The binder covers a patch of its target where helix meets strand: a helical face carrying oily and charged side chains, and beside it the edge of a strand near the start of the chain. The target is a bacterial mRNA interferase toxin of the RelE/StbE family, from a type II toxin-antitoxin system.

Target sequence: MAFLLADSFQASLEKLNGDEQKAAKLAAFELQINPANPGLQCHRLDNIKDKNFWSARASRDIRLIFHRVEGSVMLCYVGHHDPLLRLGLASQDRNPSCNRPGPDR

Starting binder: VLEINFFPSSSKEREEHMREVRAFFKTRGRPRKEVERLIKKLFKAFKKGNIKKARKIVRELVA

Folding the sequences together gives this model.
């Protein structure tokens, strides 16, 4: 399984404070090793046209947004759990550069 | 885009992914050698299947 970090994820991570960054990095690690962990509360984002976007919980207020397709996960964004996180994701290109590198179809 | 693999399956893969995993866990003011030492311990814990130890190491890496 490929585990990818988009440039948008890294940019959004850098905007968080140190404690929030620690929580985000721990959750990203846990997402790779045990995505079924109930603490992650992974769920599909229904309000987005692309149905391959998911959310995982890094802390009470911090969410990881990731794109999941067959055999691969790309972390796209991290931020506070509020309408601004949804607006930030919605303002991204429908096929943002955080999507798959190179064609594989 | 940065590809990372926390579970490299061979010594060649561990060497190739060290730079990428180090970049992911980069913390201001922490020596590169210390971060690399912890990542080597992390890979070893995964090789042995010791997930409890792996989580402990990651907590130290992000501290």
């Amino acid at each position: 399984m490929a585990f990818l970090l988009a440039d948008s994820f890294q940019a959004s991570l850098e905007k968080l404070n140190g404690d929030e960054q620690k929580a985000a990095k721990l959750a990203a690690f846990e997402l790779q090793i045990n995505p079924a962990n109930p603490g992650l509360q992974c769920h599909r984002l229904d309000n987005i046209k692309d149905k391959n976007f998911w959310s995982a919980r890094a802390s009470r207020d911090i969410r990881l947004i990731f794109h999941r397709v067959e055999g691969s996960v790309m972390l796209c964004y991290v931020g506070h759990h509020d309408p601004l996180l949804r607006l930030g994701l919605a303002s991204q290109d429908r096929n943002p550069s955080c999507n798959r590198p190179g064609p594989d179809r | 885009v940065l590809e990372i693999n926390f579970f490299p399956s061979s010594s060649k893969e561990r060497e190739e992914h060290m730079r990428e995993v180090r970049a992911f866990f980069k913390t201001r003011g922490r020596p590169r050698k210390e971060v690399e030492r912890l990542i080597k311990k992390l890979f070893k814990a995964f090789k042995k299947g010791n997930i409890k130890k792996a989580r402990k190491i990651v907590r130290e890496l992000v501290a």

This 63-residue minibinder pairs its own short strand with the target's strand and rests loop and helix side chains on the helical face. Every structure and binding effect here is a model prediction, and experiments could show something different.

## Design 1: The binder's strand

What does V1→P + I4→L do? Binder V1 rests on target L4 and M74 and makes a backbone hydrogen bond to D7. Binder I4 pairs with target F3, backbone to backbone, and touches L5.

Prediction: The modelled interface improves, and both swaps carry forward. P1 only grazes target L5, but the new leucine keeps the old contacts, packs against F3 and adds a backbone hydrogen bond to Q32. Leucine may fit this strand better, though neither swap is tested alone.

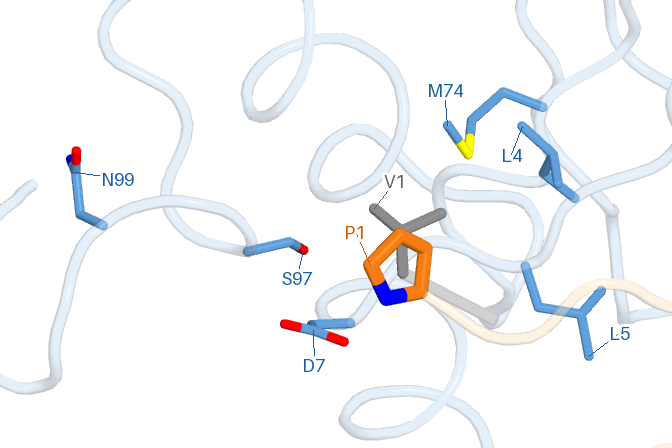
V1→P near target L4, L5, D7 and M74, with the old side chain gray, the new one orange and target residues blue. The close-ups each come from a single predicted structure, whose polar contacts are dashed; the discussion ignores those that don't recur across predictions.

## Design 2: The loop after the strand

How does N5→G + F6→N fare? Binder N5 just brushes target Q32, while F6 packs against F29 and Q32 and forms a backbone hydrogen bond with Q32.

Prediction: A large predicted loss. Binder G5 still brushes Q32, but N6 makes no lasting contact, and binder I51 settles against target I33. A small polar amide is probably a poor replacement for a ring beside F29, and glycine may also loosen the loop.

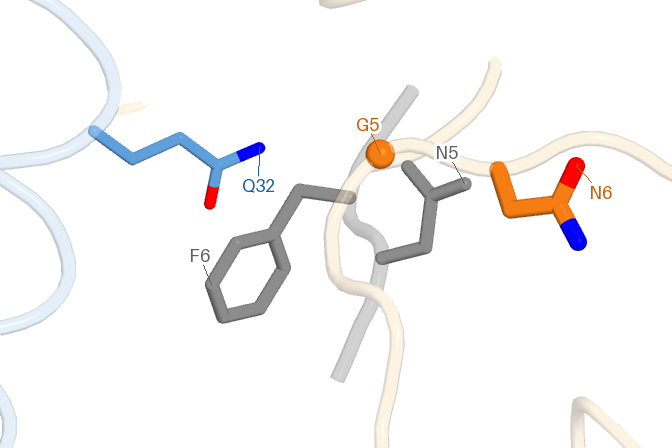
F6→N and N5→G near target Q32, with the old binder laid onto the new pose.

## Design 3: Two phenylalanines

What about F6→Y + F24→A? Binder F6 lies on target F29 and Q32. Binder F24 packs against target L5, K25 and A28, with a backbone hydrogen bond to K25.

Prediction: The modelled interface deteriorates sharply, and no reliable pose emerges. Alanine removes most of a large oily side chain and tyrosine adds a polar hydroxyl, so either could be responsible.

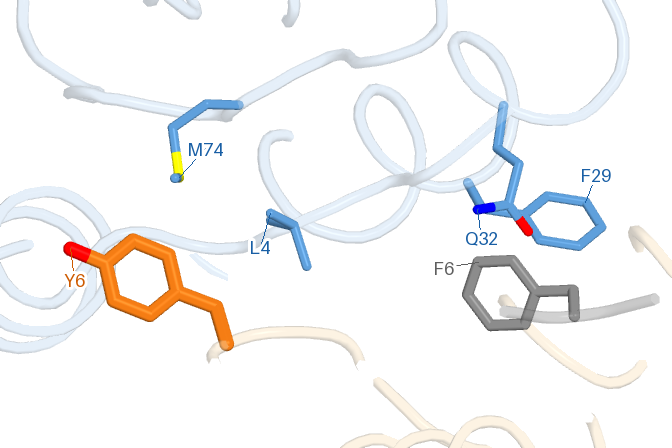
F6→Y, overlaid on the earlier pose, near target L4, F29, Q32 and M74.

## Design 4: The first and third helices

What follows from F24→W + R55→H + R59→L? Binder F24 sits against target L5, K25 and A28. Binder R55 forms a salt bridge with target E30 and touches I33, while R59 grazes L26.

Prediction: Predicted affinity decreases steeply, with the binder's placement left uncertain. Tryptophan may be too bulky, and histidine, short and mostly neutral, is unlikely to keep a salt bridge. The effects cannot be separated.

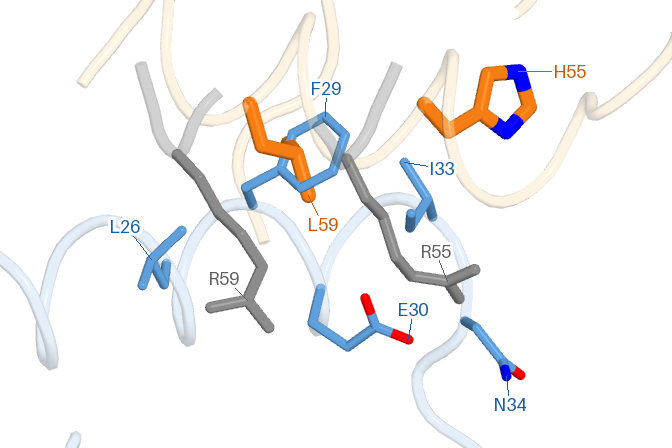
R55→H and R59→L, overlaid on the earlier pose, near target L26, F29, E30 and I33.

## Design 5: Positions 6, 25 and 51

How does the binder respond to F6→L + F25→Y + I51→L? Its F6 covers target F29 and Q32, while its F25 and I51 lightly touch target K25 and I33, respectively.

Prediction: The predicted loss is large, and there is no trustworthy pose to inspect. Losing the ring at position 6 is a plausible cause, since that residue has the most substantial contacts of the three.

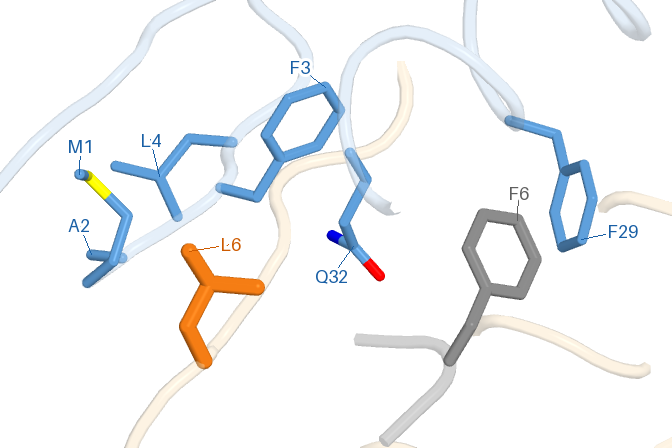
F6→L, overlaid on the earlier pose, near target F3, L4, F29 and Q32.

## Design 6: Positions 7 and 25

What happens with F7→I + F25→Q? Binder F7 leans on target Q32 and I33, and binder F25 just reaches target K25.

Prediction: The modelled interface deteriorates badly, leaving no dependable pose. Both swaps remove aromatic rings, which may support the binder's own fold as well as its contacts.

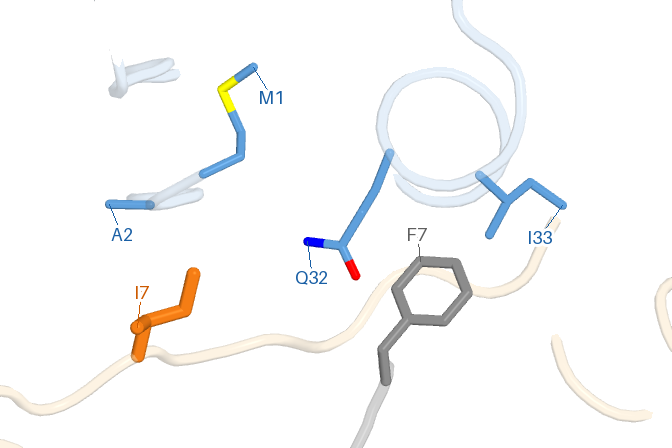
F7→I, overlaid on the earlier pose, near target A2, Q32 and I33.

## Design 7: Position 2

What does L2→Y do on its own? Binder L2 pairs its backbone with target L5 and also packs against that residue.

Prediction: Predicted affinity increases, and Y2 joins P1 and L4 in the best design so far. Tyrosine keeps the same pairing and packing, so the contacts do not explain the gain. It may help that tyrosine is comfortable in strands.

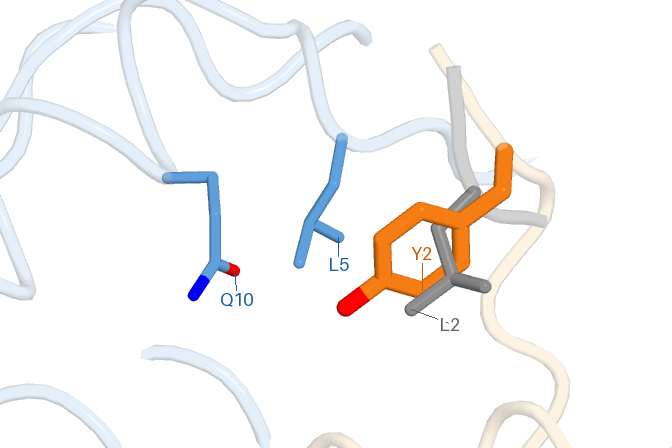
L2→Y beside target L5 and Q10.

## Design 8: Within the third helix

What is the effect of V58→G? Binder V58 packs against the ring of target F29.

Prediction: This single swap brings a large predicted loss. G58 only skims target L26 and F29, although binder F24 picks up contact with A28. Glycine probably leaves a gap where valine covered an oily surface, and it also tends to destabilize helices.

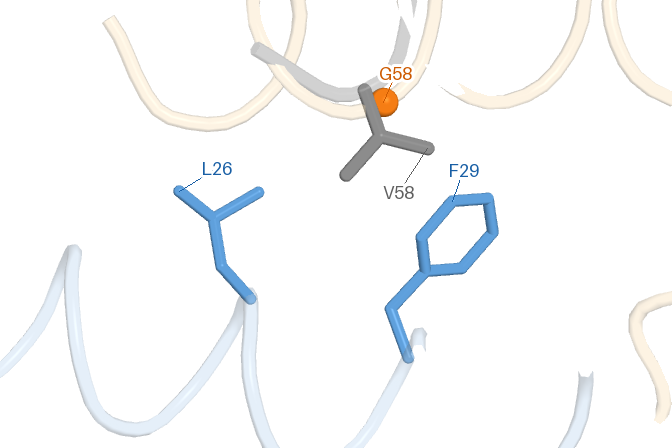
V58→G beside target L26 and F29.

## Design 9: Positions 7, 24 and 63

Where does F7→Y + F24→S + A63→L lead? Binder F7 contacts target Q32 and I33, F24 contacts target L5 and K25, and A63 grazes target K22.

Prediction: Predicted affinity decreases greatly, and the binder cannot be placed with confidence. Small, polar serine is a likely culprit because it cannot cover target L5 as a ring does, but the other swaps may contribute.

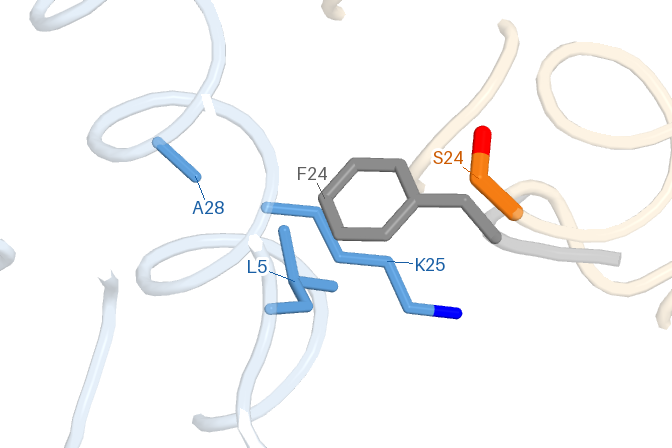
F24→S, overlaid on the earlier pose, near target L5, K25 and A28.

## Design 10: Position 24

What about F24→L alone? Binder F24 packs against target L5 and K25 and makes a backbone hydrogen bond to K25.

Prediction: The modelled interface deteriorates severely. L24 keeps the hydrogen bond but loses the packing, and fresh contacts from binder L4 to target F3 and binder F25 to target K25 do not compensate. Being oily is apparently not enough. Since designs with alanine, serine or tryptophan here also lose, the site seems to suit phenylalanine's size and shape.

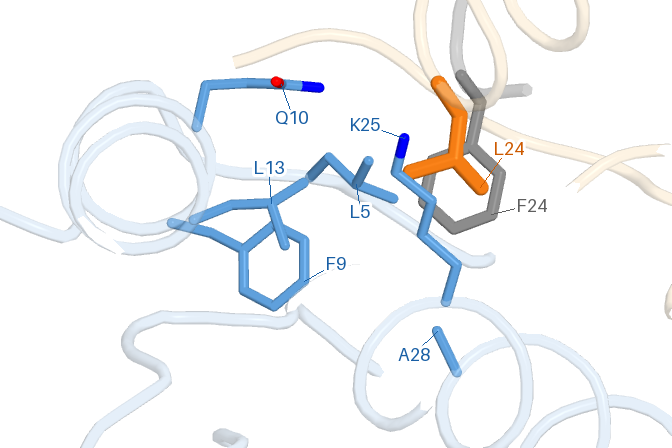
F24→L among target L5, F9, L13, K25 and A28.

## Design 11: Along the first helix

How does R14→L + F25→Y turn out? Binder R14 has no lasting contact with the target, and binder F25 only brushes target K25.

Prediction: A large predicted loss, with no reliable pose. The old contacts offer no explanation. Replacing a charged residue with an oily one could disturb the binder itself, but that is a guess.

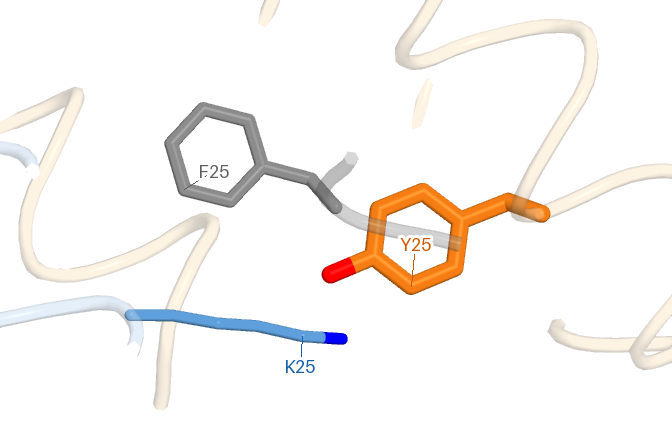
F25→Y, overlaid on the earlier pose, beside target K25.

## Design 12: Across the helical face

What comes of F6→L + R55→H + V62→I? Binder F6 lies on target F29 and Q32, R55 pairs with target E30 and touches I33, and V62 nestles among target K22, K25 and L26.

Prediction: Predicted affinity decreases substantially. Binder L6 and I62 pack against the same neighbours as before, but position 6 loses its backbone hydrogen bond to Q32. H55 touches target F29 and E30 and trades the salt bridge for a hydrogen bond. The weaker charge pairing and the missing ring may both matter.

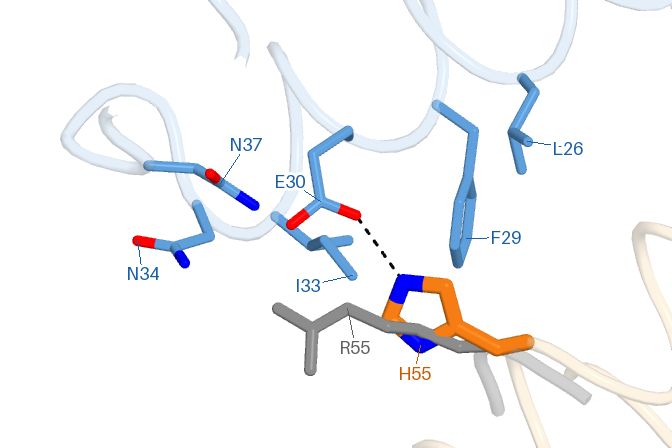
R55→H near target F29, E30 and I33.

## Design 13: The binder's C-terminus

Does A63→E make a difference? Binder A63 makes only glancing contact with target K22.

Prediction: The modelled interface is essentially unchanged, and the swap is not kept. Glutamate could pair with lysine, yet E63 still only grazes K22. An exposed chain end may be too mobile to hold a salt bridge.

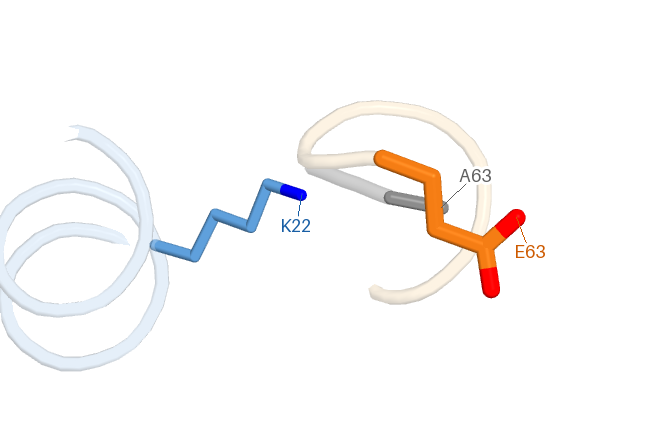
A63→E beside target K22.

## Design 14: An oily residue at position 3

What does E3→I do? Binder E3 packs against L4 on the target's strand.

Prediction: The result is a predicted loss. Isoleucine touches the same target leucine, so extra oiliness buys no new contact, and the cause of the decline is unclear.

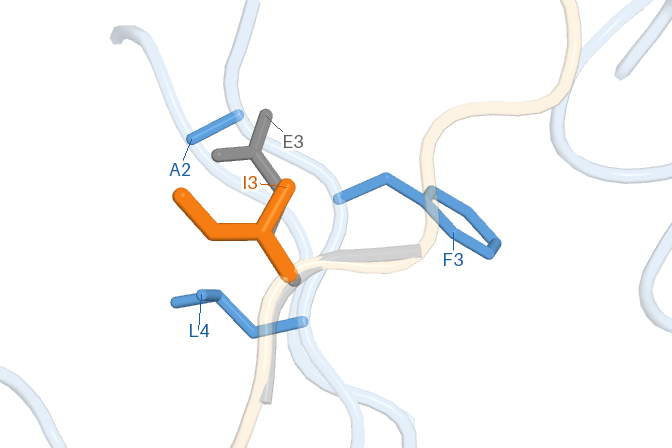
E3→I next to target A2, F3 and L4.

## Design 15: A positive charge at position 3

And E3→K? This reverses the charge of the binder residue resting on target L4.

Prediction: Predicted affinity decreases. K3 still packs against target L4, and binder Y2 even gains a hydrogen bond to target Q10. With isoleucine and lysine both losing, glutamate's negative charge may be useful, although no salt bridge appears to account for it.

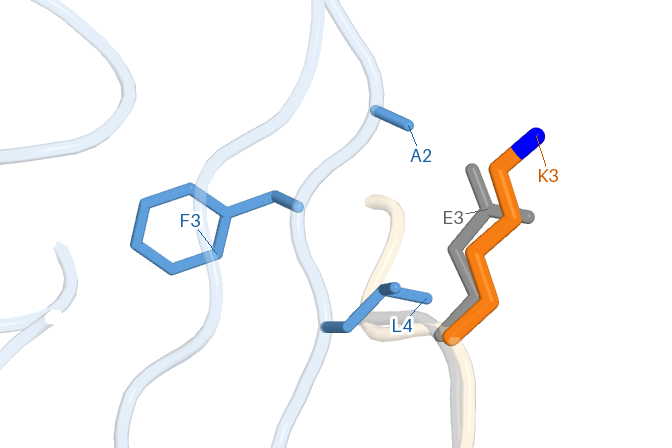
E3→K next to target A2, F3 and L4.

## Design 16: Positions 2 and 14

How does Y2→I + R14→L compare? Binder Y2 pairs with and packs against target L5, while R14 makes no steady contact.

Prediction: The modelled interface deteriorates. I2 keeps the backbone pairing without the packing, and L14 finds no partner. Binder F7 gains target F29, but binder F46 loses F29 and I33. Both designs containing R14→L lose, which casts suspicion on it without isolating it.

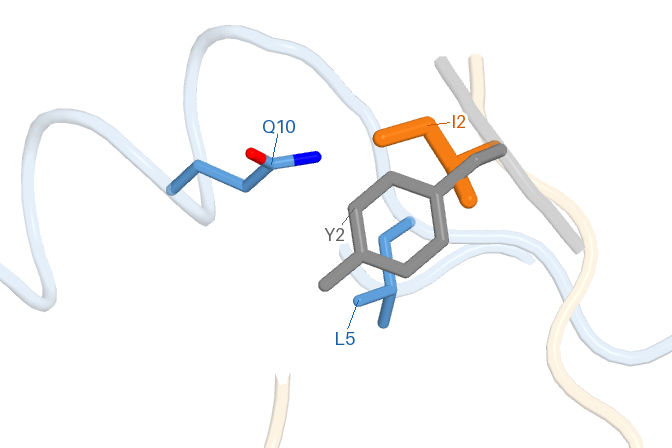
Y2→I beside target L5 and Q10.

## Design 17: Positions 2, 16 and 25

What does Y2→I + E16→R + F25→Y bring? Binder Y2 lies against target L5, E16 has no lasting target contact, and F25 skims target K25.

Prediction: A predicted gain, and all three swaps are kept. I2 retains only the backbone pairing, and R16 makes no steady contact. Binder Y25 now packs against target K25 and F29, binder F24 reaches F9 and L13, and binder L4 packs against F3. Meanwhile, binder F7 lets go of Q32 and I33, and F6 loses its hydrogen bond to Q32.

Closer seating of the first helix may explain the gain. Y2→I and F25→Y also appear in losing designs, and E16→R is never tested alone, so the credit belongs to the combination.

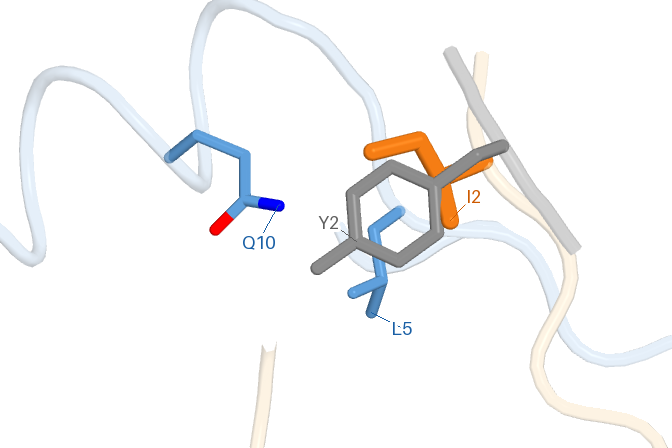
Y2→I beside target L5 and Q10.

## What this target wants

Design 17 is the best overall, with a confidently modelled interface and a large predicted gain over the start. It carries V1→P + L2→I + I4→L + E16→R + F25→Y.

Final binder: PIELNFFPSSSKERERHMREVRAFYKTRGRPRKEVERLIKKLFKAFKKGNIKKARKIVRELVA

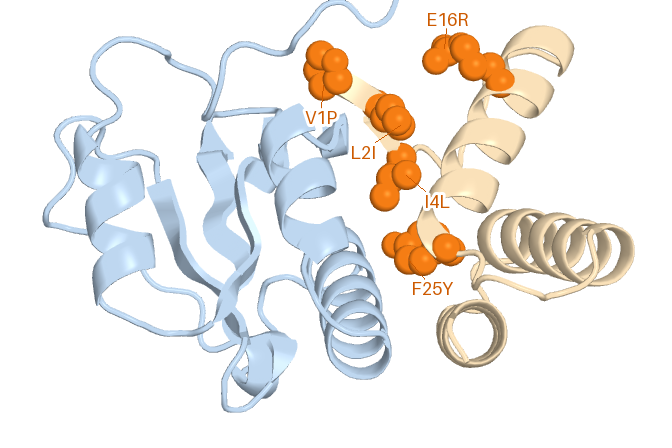
The final complex, with the target pale blue, the binder pale orange and side chains that differ from the start as orange spheres.

Along the strand, the predictions favor backbone pairing from binder positions 2 and 4 to target L5 and F3. Leucine at 4 adds packing, proline at 1 ends up against target M74 and P101, and glutamate at 3 is preferred to isoleucine or lysine.

On the helical face, they favor phenylalanine at binder position 24, which fits among target L5, F9, L13, K25 and A28. Target F29 is best covered with oily and aromatic side chains, here binder F6, Y25, F46 and V58, while binder V62 sits on target K22, K25 and L26. A long, positive side chain at binder position 55 suits target E30, though the evidence for R55 and F6 comes only from combined swaps.

The clearest things to avoid, according to the predictions, are shrinking binder F24 or V58. Replacing F6, F7, R14 or R55 also looks risky, and a negative charge at the binder's C-terminus brings no expected benefit.